How can a small protein grip a mostly helical surface where short alanines and greasy leucines lie beside positively charged arginines? That is the chemical problem posed by this site on an HNH domain-containing protein.

Target sequence: MRVSRTLPGGHISPAKLARGPNGLPLCRWCDLEILAKRRRTFCSDYCVHQWRLRTDPGYLREQVFSRDRGICAACGIDAVAAWNALKRSRGTARAAGLRLYGMKSIASRRSLWDADHIRPVAEGGGQCDLDNLRTLCLLCHREATAALRKRLRQREKRTIAMQR

Starting binder sequence: DDEERLRRLLRRIRELYRRHGVRGSIAQAARDENGELVVLIMTRGRMFALTAKKLEKALEFFEKNPEALEDPDKLEEIIR

In silico complex, binder last:
Amino acid sequence: MRVSRTLPGGHISPAKLARGPNGLPLCRWCDLEILAKRRRTFCSDYCVHQWRLRTDPGYLREQVFSRDRGICAACGIDAVAAWNALKRSRGTARAAGLRLYGMKSIASRRSLWDADHIRPVAEGGGQCDLDNLRTLCLLCHREATAALRKRLRQREKRTIAMQR
Amino acid sequence: DDEERLRRLLRRIRELYRRHGVRGSIAQAARDENGELVVLIMTRGRMFALTAKKLEKALEFFEKNPEALEDPDKLEEIIR
Repeated sequence: MRVSRTLPGGHISPAKLARGPNGLPLCRWCDLEILAKRRRTFCSDYCVHQWRLRTDPGYLREQVFSRDRGICAACGIDAVAAWNALKRSRGTARAAGLRLYGMKSIASRRSLWDADHIRPVAEGGGQCDLDNLRTLCLLCHREATAALRKRLRQREKRTIAMQR
Repeated sequence: DDEERLRRLLRRIRELYRRHGVRGSIAQAARDENGELVVLIMTRGRMFALTAKKLEKALEFFEKNPEALEDPDKLEEIIR
């Protein structure tokens, strides 16, 4: 069951929120009435955190980095260190590094890692909980994407074969 | 044949990393700006582009001195 994927986000005034049985506004994340008098649109910092993971790509990325520090979950490379090495490099090493990561120049990116869903949308995932997110360097991310595409092709072949 | 040699050497350095639990270094085949095949070694924030000859020289040293696998200054000295 897929829940808690990305959400559109945006601002809403507390007056426009749906109301619960006691006339109190419903939390944007958990849908419970907001009981704390100092809260207007979310029950707690926990609910804000869950909301931001799904509505703010920068926040999501910061949370993944805070946990993983740029260490690739697949190959173990320190992508921050690799990025700094690429930026300092010249000549042959620079050219080869840019080509390896598929970059025309240093300006093409700001880092050598991406936050990646462990269980992707295409396989029934896409949840933005931190335990469904991992850090991958660009090379391992490309490999994971190719592996996913291969799995989806094989599933399609099996579905077609069973329909015979 | 130069590509075949370099790929054999790449497998050897990767196996050496695996055997000795090296997590802070990576080796990957890449092409330089002239399209020539090299191996990128990234270790401790440094990046080196090695030809097959230089990679072989580094491997001969590291196989006998695995404690140096994450030492970029030693690698630079070896391939100089």

The 80-residue minibinder meets the site mainly through three strands. Each design is compared with the reference, the best design so far. All structures and changes in binding here are computed, and none is measured. Residues discussed with numbers below 60 belong to the binder, and those from 75 upward to the target.

## Position 49

Problem: The binder's Ala49, in the third strand, rests against the target's Thr92 and Ala93. What does A49L do?

Solution: It is predicted to weaken binding. The complex cannot be modelled reliably, so the new contacts are unknown. Leucine may be too large where strand and helix come so close.

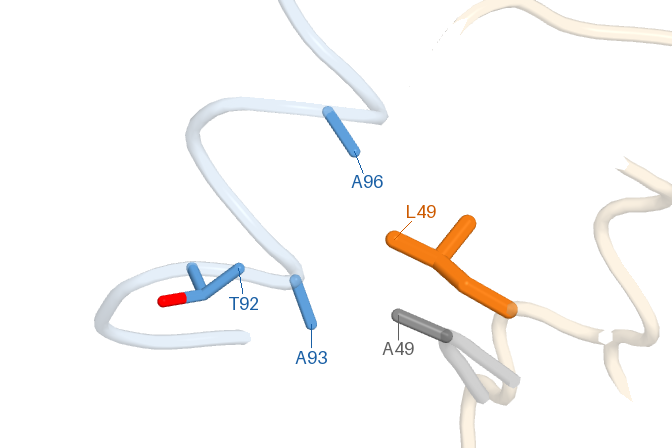
A49L near Thr92, Ala93 and Ala96, with the old side chain gray, the new one orange and the target's residues blue. Throughout, dashed lines are the polar contacts of just the one model drawn; some don't hold up in repeat predictions, and the text doesn't count them.

## Position 47

Problem: Met47, on the same strand, lies against the target's Leu86 and Ala93. How does M47S fare?

Solution: The design is inferior by the score, and its placement is uncertain. Short, polar serine probably cannot replace methionine's reach across this nonpolar patch.

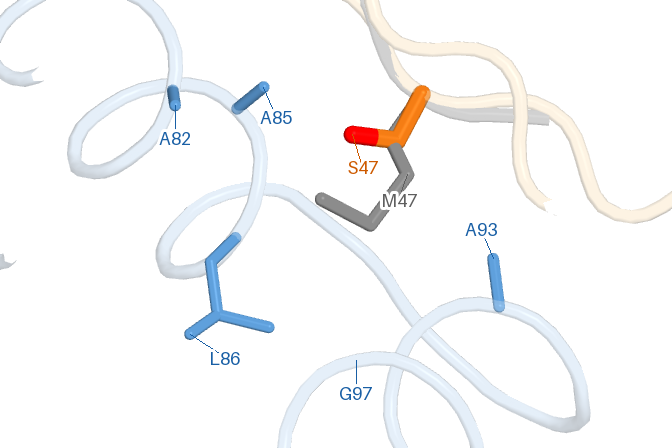
M47S laid onto the reference pose, near Ala85, Leu86 and Ala93.

## Positions 31 and 45

Problem: Arg31, in the first strand, grazes the target's Ala96 and Arg99, while the backbone of loop residue Gly45 hydrogen-bonds to Arg88. What follows from R31D with G45M?

Solution: The pair is predicted to impair binding. No dependable pose emerges, and this design alone cannot show which mutation is responsible.

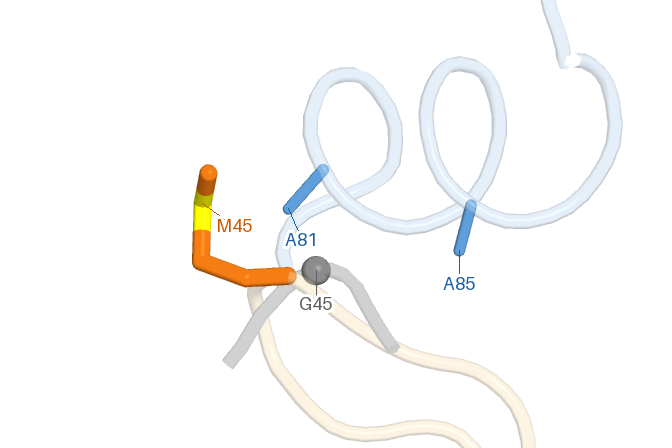
G45M laid onto the reference pose, beside Ala81 and Ala85.

## Positions 29 and 40

Problem: Ala29, in the first strand, brushes the target's Leu100. Leu40, in the second, packs against Ala96 and Leu100. What happens with A29R and L40F?

Solution: This design is predicted to bind more weakly, with no trustworthy arrangement of the chains. Both side chains grow, so crowding is plausible, but their effects cannot be separated.

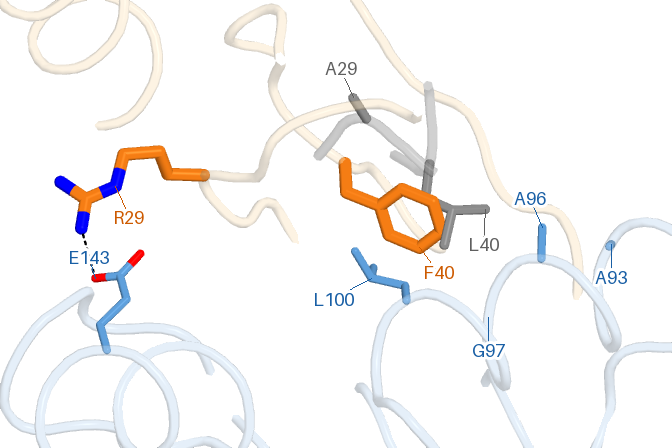
L40F and A29R, with Ala93, Ala96, Leu100 and Glu143.

## An amide at 40

Problem: L40Q puts a polar side chain of similar size where leucine meets the target's Ala96 and Leu100. What is the result?

Solution: The mutation is computed to be unfavorable. The pose is unresolved, but these nonpolar neighbors would likely give an amide little in return for the water it sheds.

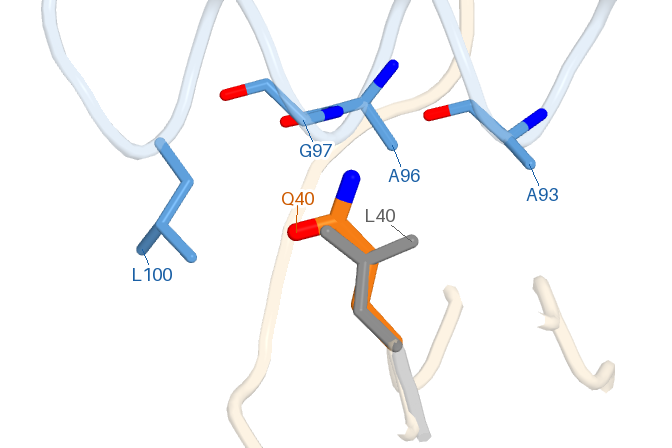
L40Q laid onto the reference pose, near Ala93, Ala96 and Leu100.

## Position 31

Problem: Arg31 has only glancing contact with the target's Ala96 and Arg99. What does R31D do alone?

Solution: Predicted binding is about unchanged, and the reference stays. Asp31 skims the same residues without forming a salt bridge. This points to G45M as the likelier cause of the earlier pair's setback.

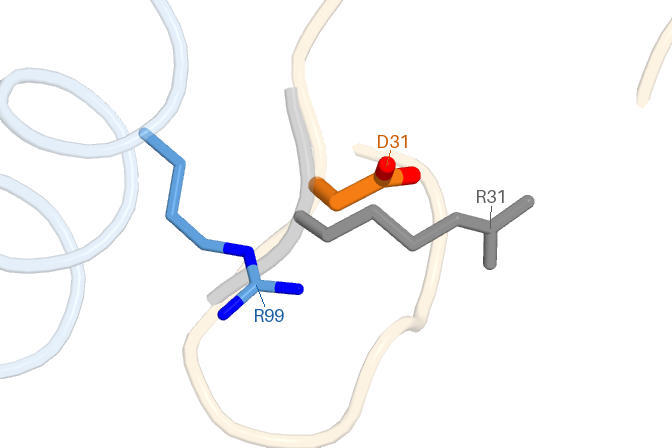
R31D beside the target's Arg99.

## Positions 40 and 45

Problem: Leu40 sits on the target's Ala96 and Leu100, and Gly45's backbone bonds to Arg88. How do L40N and G45L fare together?

Solution: They are predicted to weaken binding, and the binder finds no convincing position. Either could contribute: asparagine repeats the amide at 40, and leucine, like methionine, adds greasy bulk at 45.

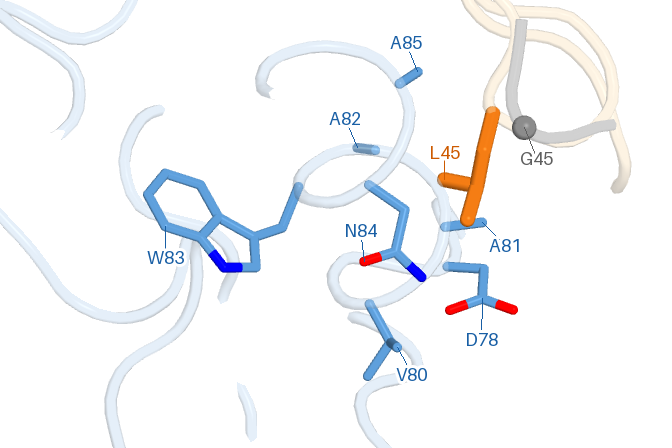
G45L laid onto the reference pose, near Ala81, Asn84 and Ala85.

## Position 35

Problem: Gly35, in the second strand, makes no lasting contact with the target. What comes of G35D?

Solution: It is predicted to strengthen binding greatly, and this design becomes the reference. Asp35 forms a salt bridge with the target's Arg99. The gain probably comes from adding a well-placed opposite charge without giving up an existing side-chain contact.

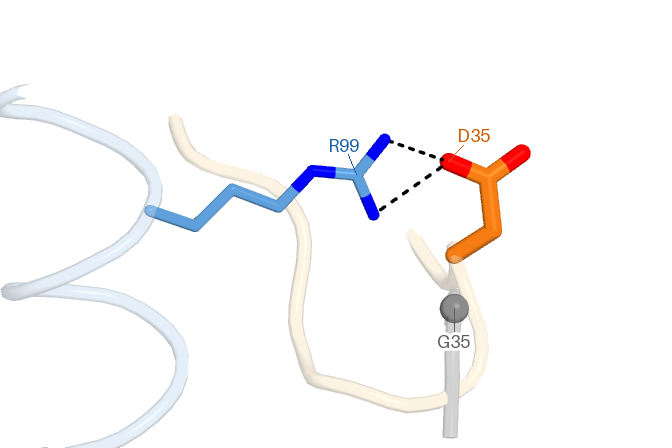
G35D with the target's Arg99.

## A phenol at 40

Problem: In the new reference, Leu40 packs against the target's Ala93 and Ala96. What is the effect of L40Y?

Solution: The design is far inferior by the score. Tyr40 lies on Leu100 instead, and the binder shifts. Gln28 leaves Leu100, Arg31 loses its packing on Arg99, and Asp32 loses its backbone hydrogen bond to that arginine. New contacts form, from Arg14 to the Cys75 backbone, Ile26 to Ala82 and Gln28 to Ile77, but apparently do not compensate. The ring seems too large for leucine's place.

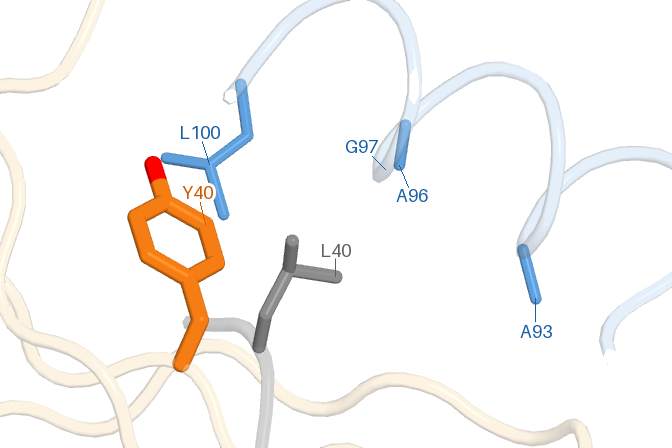
L40Y among Ala93, Ala96, Gly97 and Leu100.

## Positions 42 and 45

Problem: Met42, in the second strand, touches the target's Ala82, and Gly45 bonds to Arg88 through its backbone. What do M42I and G45D bring?

Solution: Together they are predicted to improve binding, and both enter the reference. Ile42 packs on Ile77 as well as Ala82, while Asp45 makes a salt bridge with Arg88. Either or both may account for the gain. Position 45 can evidently hold a side chain, and an acid plausibly suits the neighboring arginine.

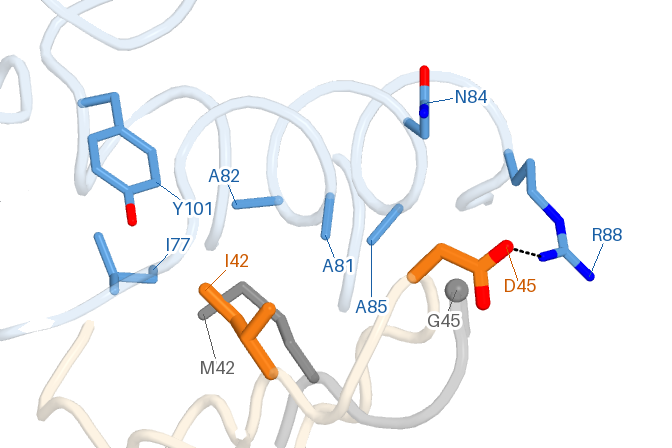
M42I and G45D, with Ile77, Ala81, Ala82 and Arg88.

## A ring and a charge

Problem: Leu40 covers the target's Ala93 and Ala96, and Asp45 pairs with Arg88. What happens under L40W and D45R?

Solution: The design is predicted to bind much more weakly, so the reference stands. It adopts a different pose, with Trp40 on Leu100 and Arg45 near the target's like-charged Arg90. Bulk, repulsion and the lost salt bridge could each play a part.

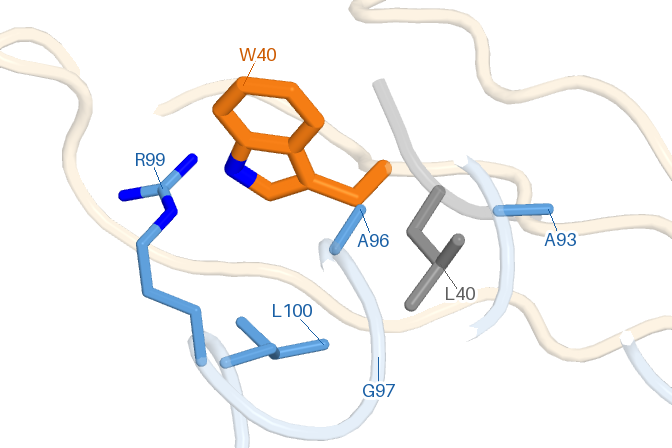
L40W near Ala93, Ala96, Arg99 and Leu100.

## Position 32

Problem: Asp32, in the first strand, packs on the target's Thr92 and makes a backbone hydrogen bond to Arg99. D32E keeps the charge and adds a methylene. How does it fare?

Solution: It is computed to be strongly unfavorable. Glu32 only skims Thr92 and Arg99, without the hydrogen bond. Glu33 also leaves Ala95, and Leu40 trades Ala93 for Leu100. The longer side chain probably disturbs a close fit that charge alone cannot preserve.

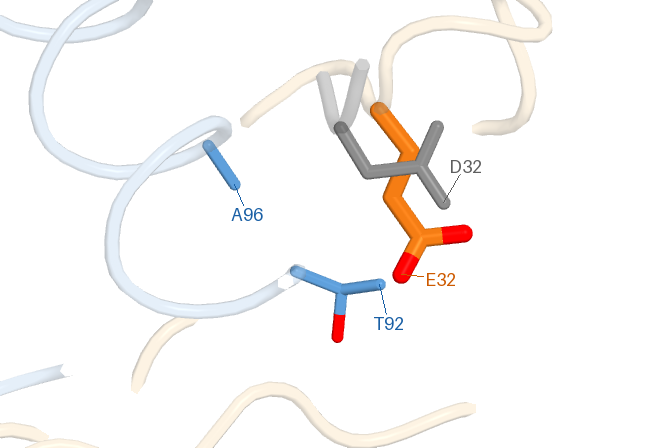
D32E beside Thr92 and Ala96.

## A methyl at 28

Problem: Gln28, in the first strand, lies against the target's Leu100 and Leu139. What does Q28A change?

Solution: The design is level with the reference by the score and is not kept. Ala28 retains Leu100 but no longer reaches Leu139, while Leu40 picks up Leu100. Glutamine's amide seems to contribute little on these leucines.

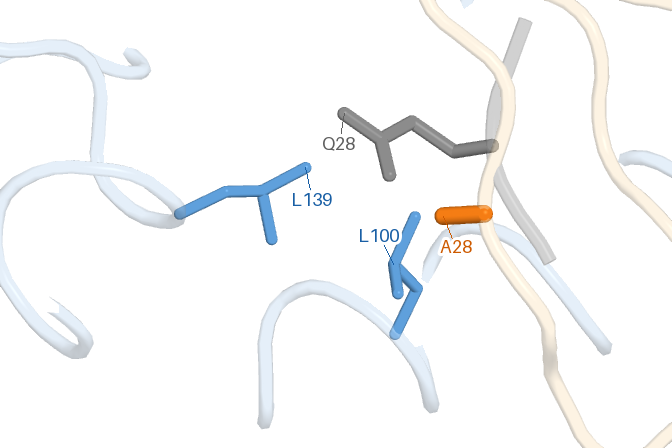
Q28A with Leu100 and Leu139.

## An imidazole at 47

Problem: Met47 now spans the target's Ala85, Leu86 and Ala93. What does M47H do?

Solution: Binding is predicted to weaken. His47 packs on Ala82, Ala85 and Leu86 and hydrogen-bonds to Tyr101, but leaves Ala93. Elsewhere, Ala30 parts from Ala96, Ile42 parts from Ala82, and the bridge from Asp45 to Arg88 breaks. A rigid, polar ring probably fits less well than flexible methionine, despite the new bond.

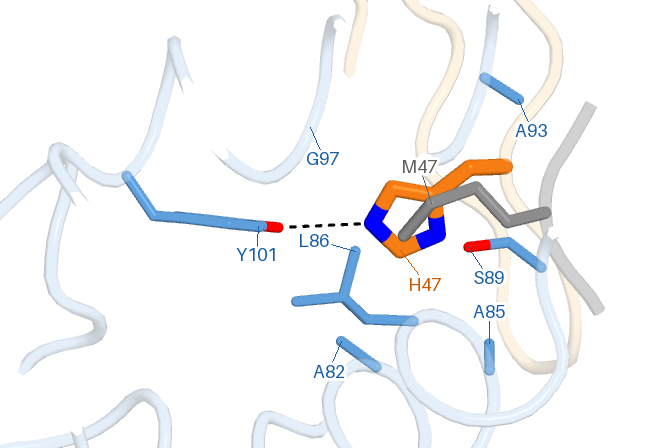
M47H among Ala82, Ala85, Leu86, Ala93 and Tyr101.

## A phenol at 28

Problem: Gln28 still meets the target's Leu100 and Leu139. What is the outcome of Q28Y?

Solution: This design is superior by the score and becomes the reference. Tyr28 touches the same leucines, so the contacts alone do not explain the gain. A broad aromatic face may cover them better than either an amide or a methyl group.

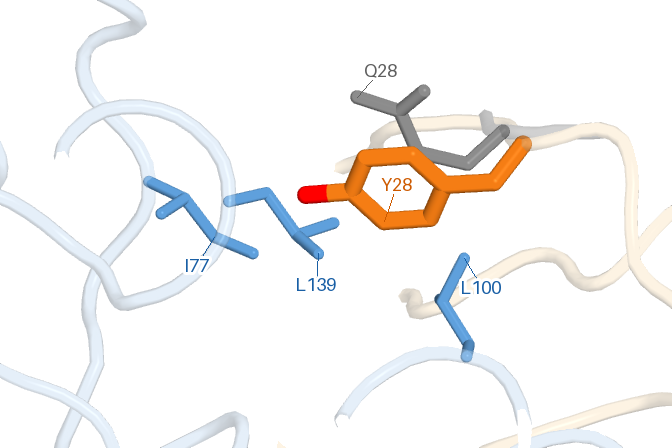
Q28Y with Ile77, Leu100 and Leu139.

## Positions 26 and 52

Problem: Ile26, in the first strand, packs on the target's loop residues Cys75 and Ile77. Ala52, in the second helix, has no steady target partner. What follows from I26H with A52L?

Solution: Predicted binding stays much the same, and neither mutation is carried forward. His26 keeps Ile77 and hydrogen-bonds to the Cys75 backbone, while Leu52 stays off the target. Met47 loses Ser89 and Ala93, so gains and losses may cancel.

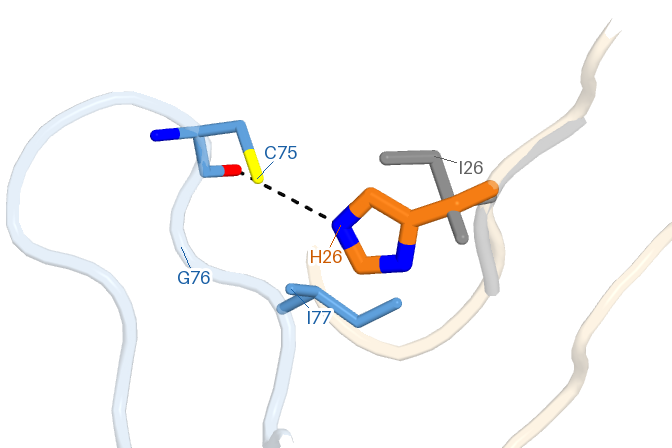
I26H beside Cys75, Gly76 and Ile77.

## Position 59

Problem: Leu59, also in the second helix, has no persistent contact with the target. What does L59V do?

Solution: The mutation is computed to be about neutral, and the reference is retained. Val59 likewise makes no steady contact, which probably explains the indifference.

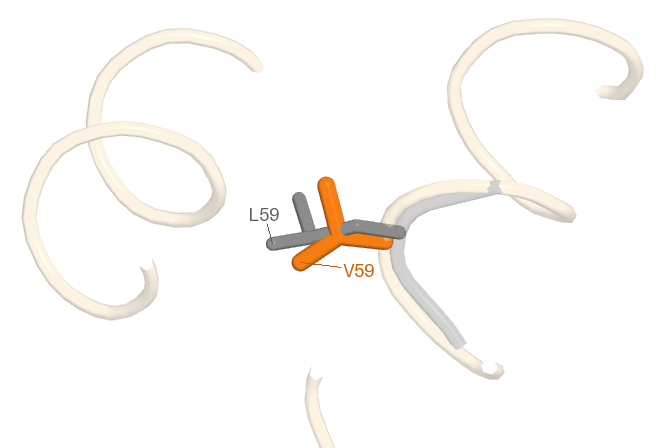
L59V, with no target residue close enough to be drawn.

## What the target asks of a binder

The best design carries Q28Y, G35D, M42I and G45D. It is predicted to bind far more tightly than the start, with a confidently modelled interface.

Final binder sequence: DDEERLRRLLRRIRELYRRHGVRGSIAYAARDENDELVVLIITRDRMFALTAKKLEKALEFFEKNPEALEDPDKLEEIIR

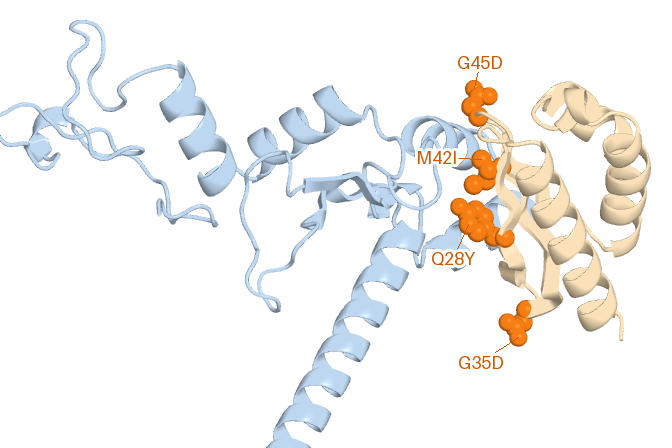
The final complex, with the target pale blue, the binder pale orange and the side chains that differ from the start as orange spheres.

The predictions favor a closely fitted nonpolar center. The binder's Leu40 lies over the target's Ala93 and Ala96, Met47 extends across Ala85, Leu86, Ser89 and Ala93, and small Ala49 sits against Thr92 and Ala93. Tyrosine at 28 is favored over Leu100 and Leu139. Ile42 packs on Ala82, and Ile26 on Cys75 and Ile77, though neither position is tested alone.

Around this center, the predictions favor acids placed to reach the target's arginines. Asp35 with Arg99 has the clearest support, while Asp45 with Arg88 is favored in combination with Ile42. Placement matters, since aspartate at 31 adds no evident benefit and position 32 prefers aspartate to glutamate.

The predictions argue against rings or amides at 40, serine or histidine at 47, and leucine at 49. Greasy or positive side chains at 45 also look unfavorable, although they appear only alongside other mutations.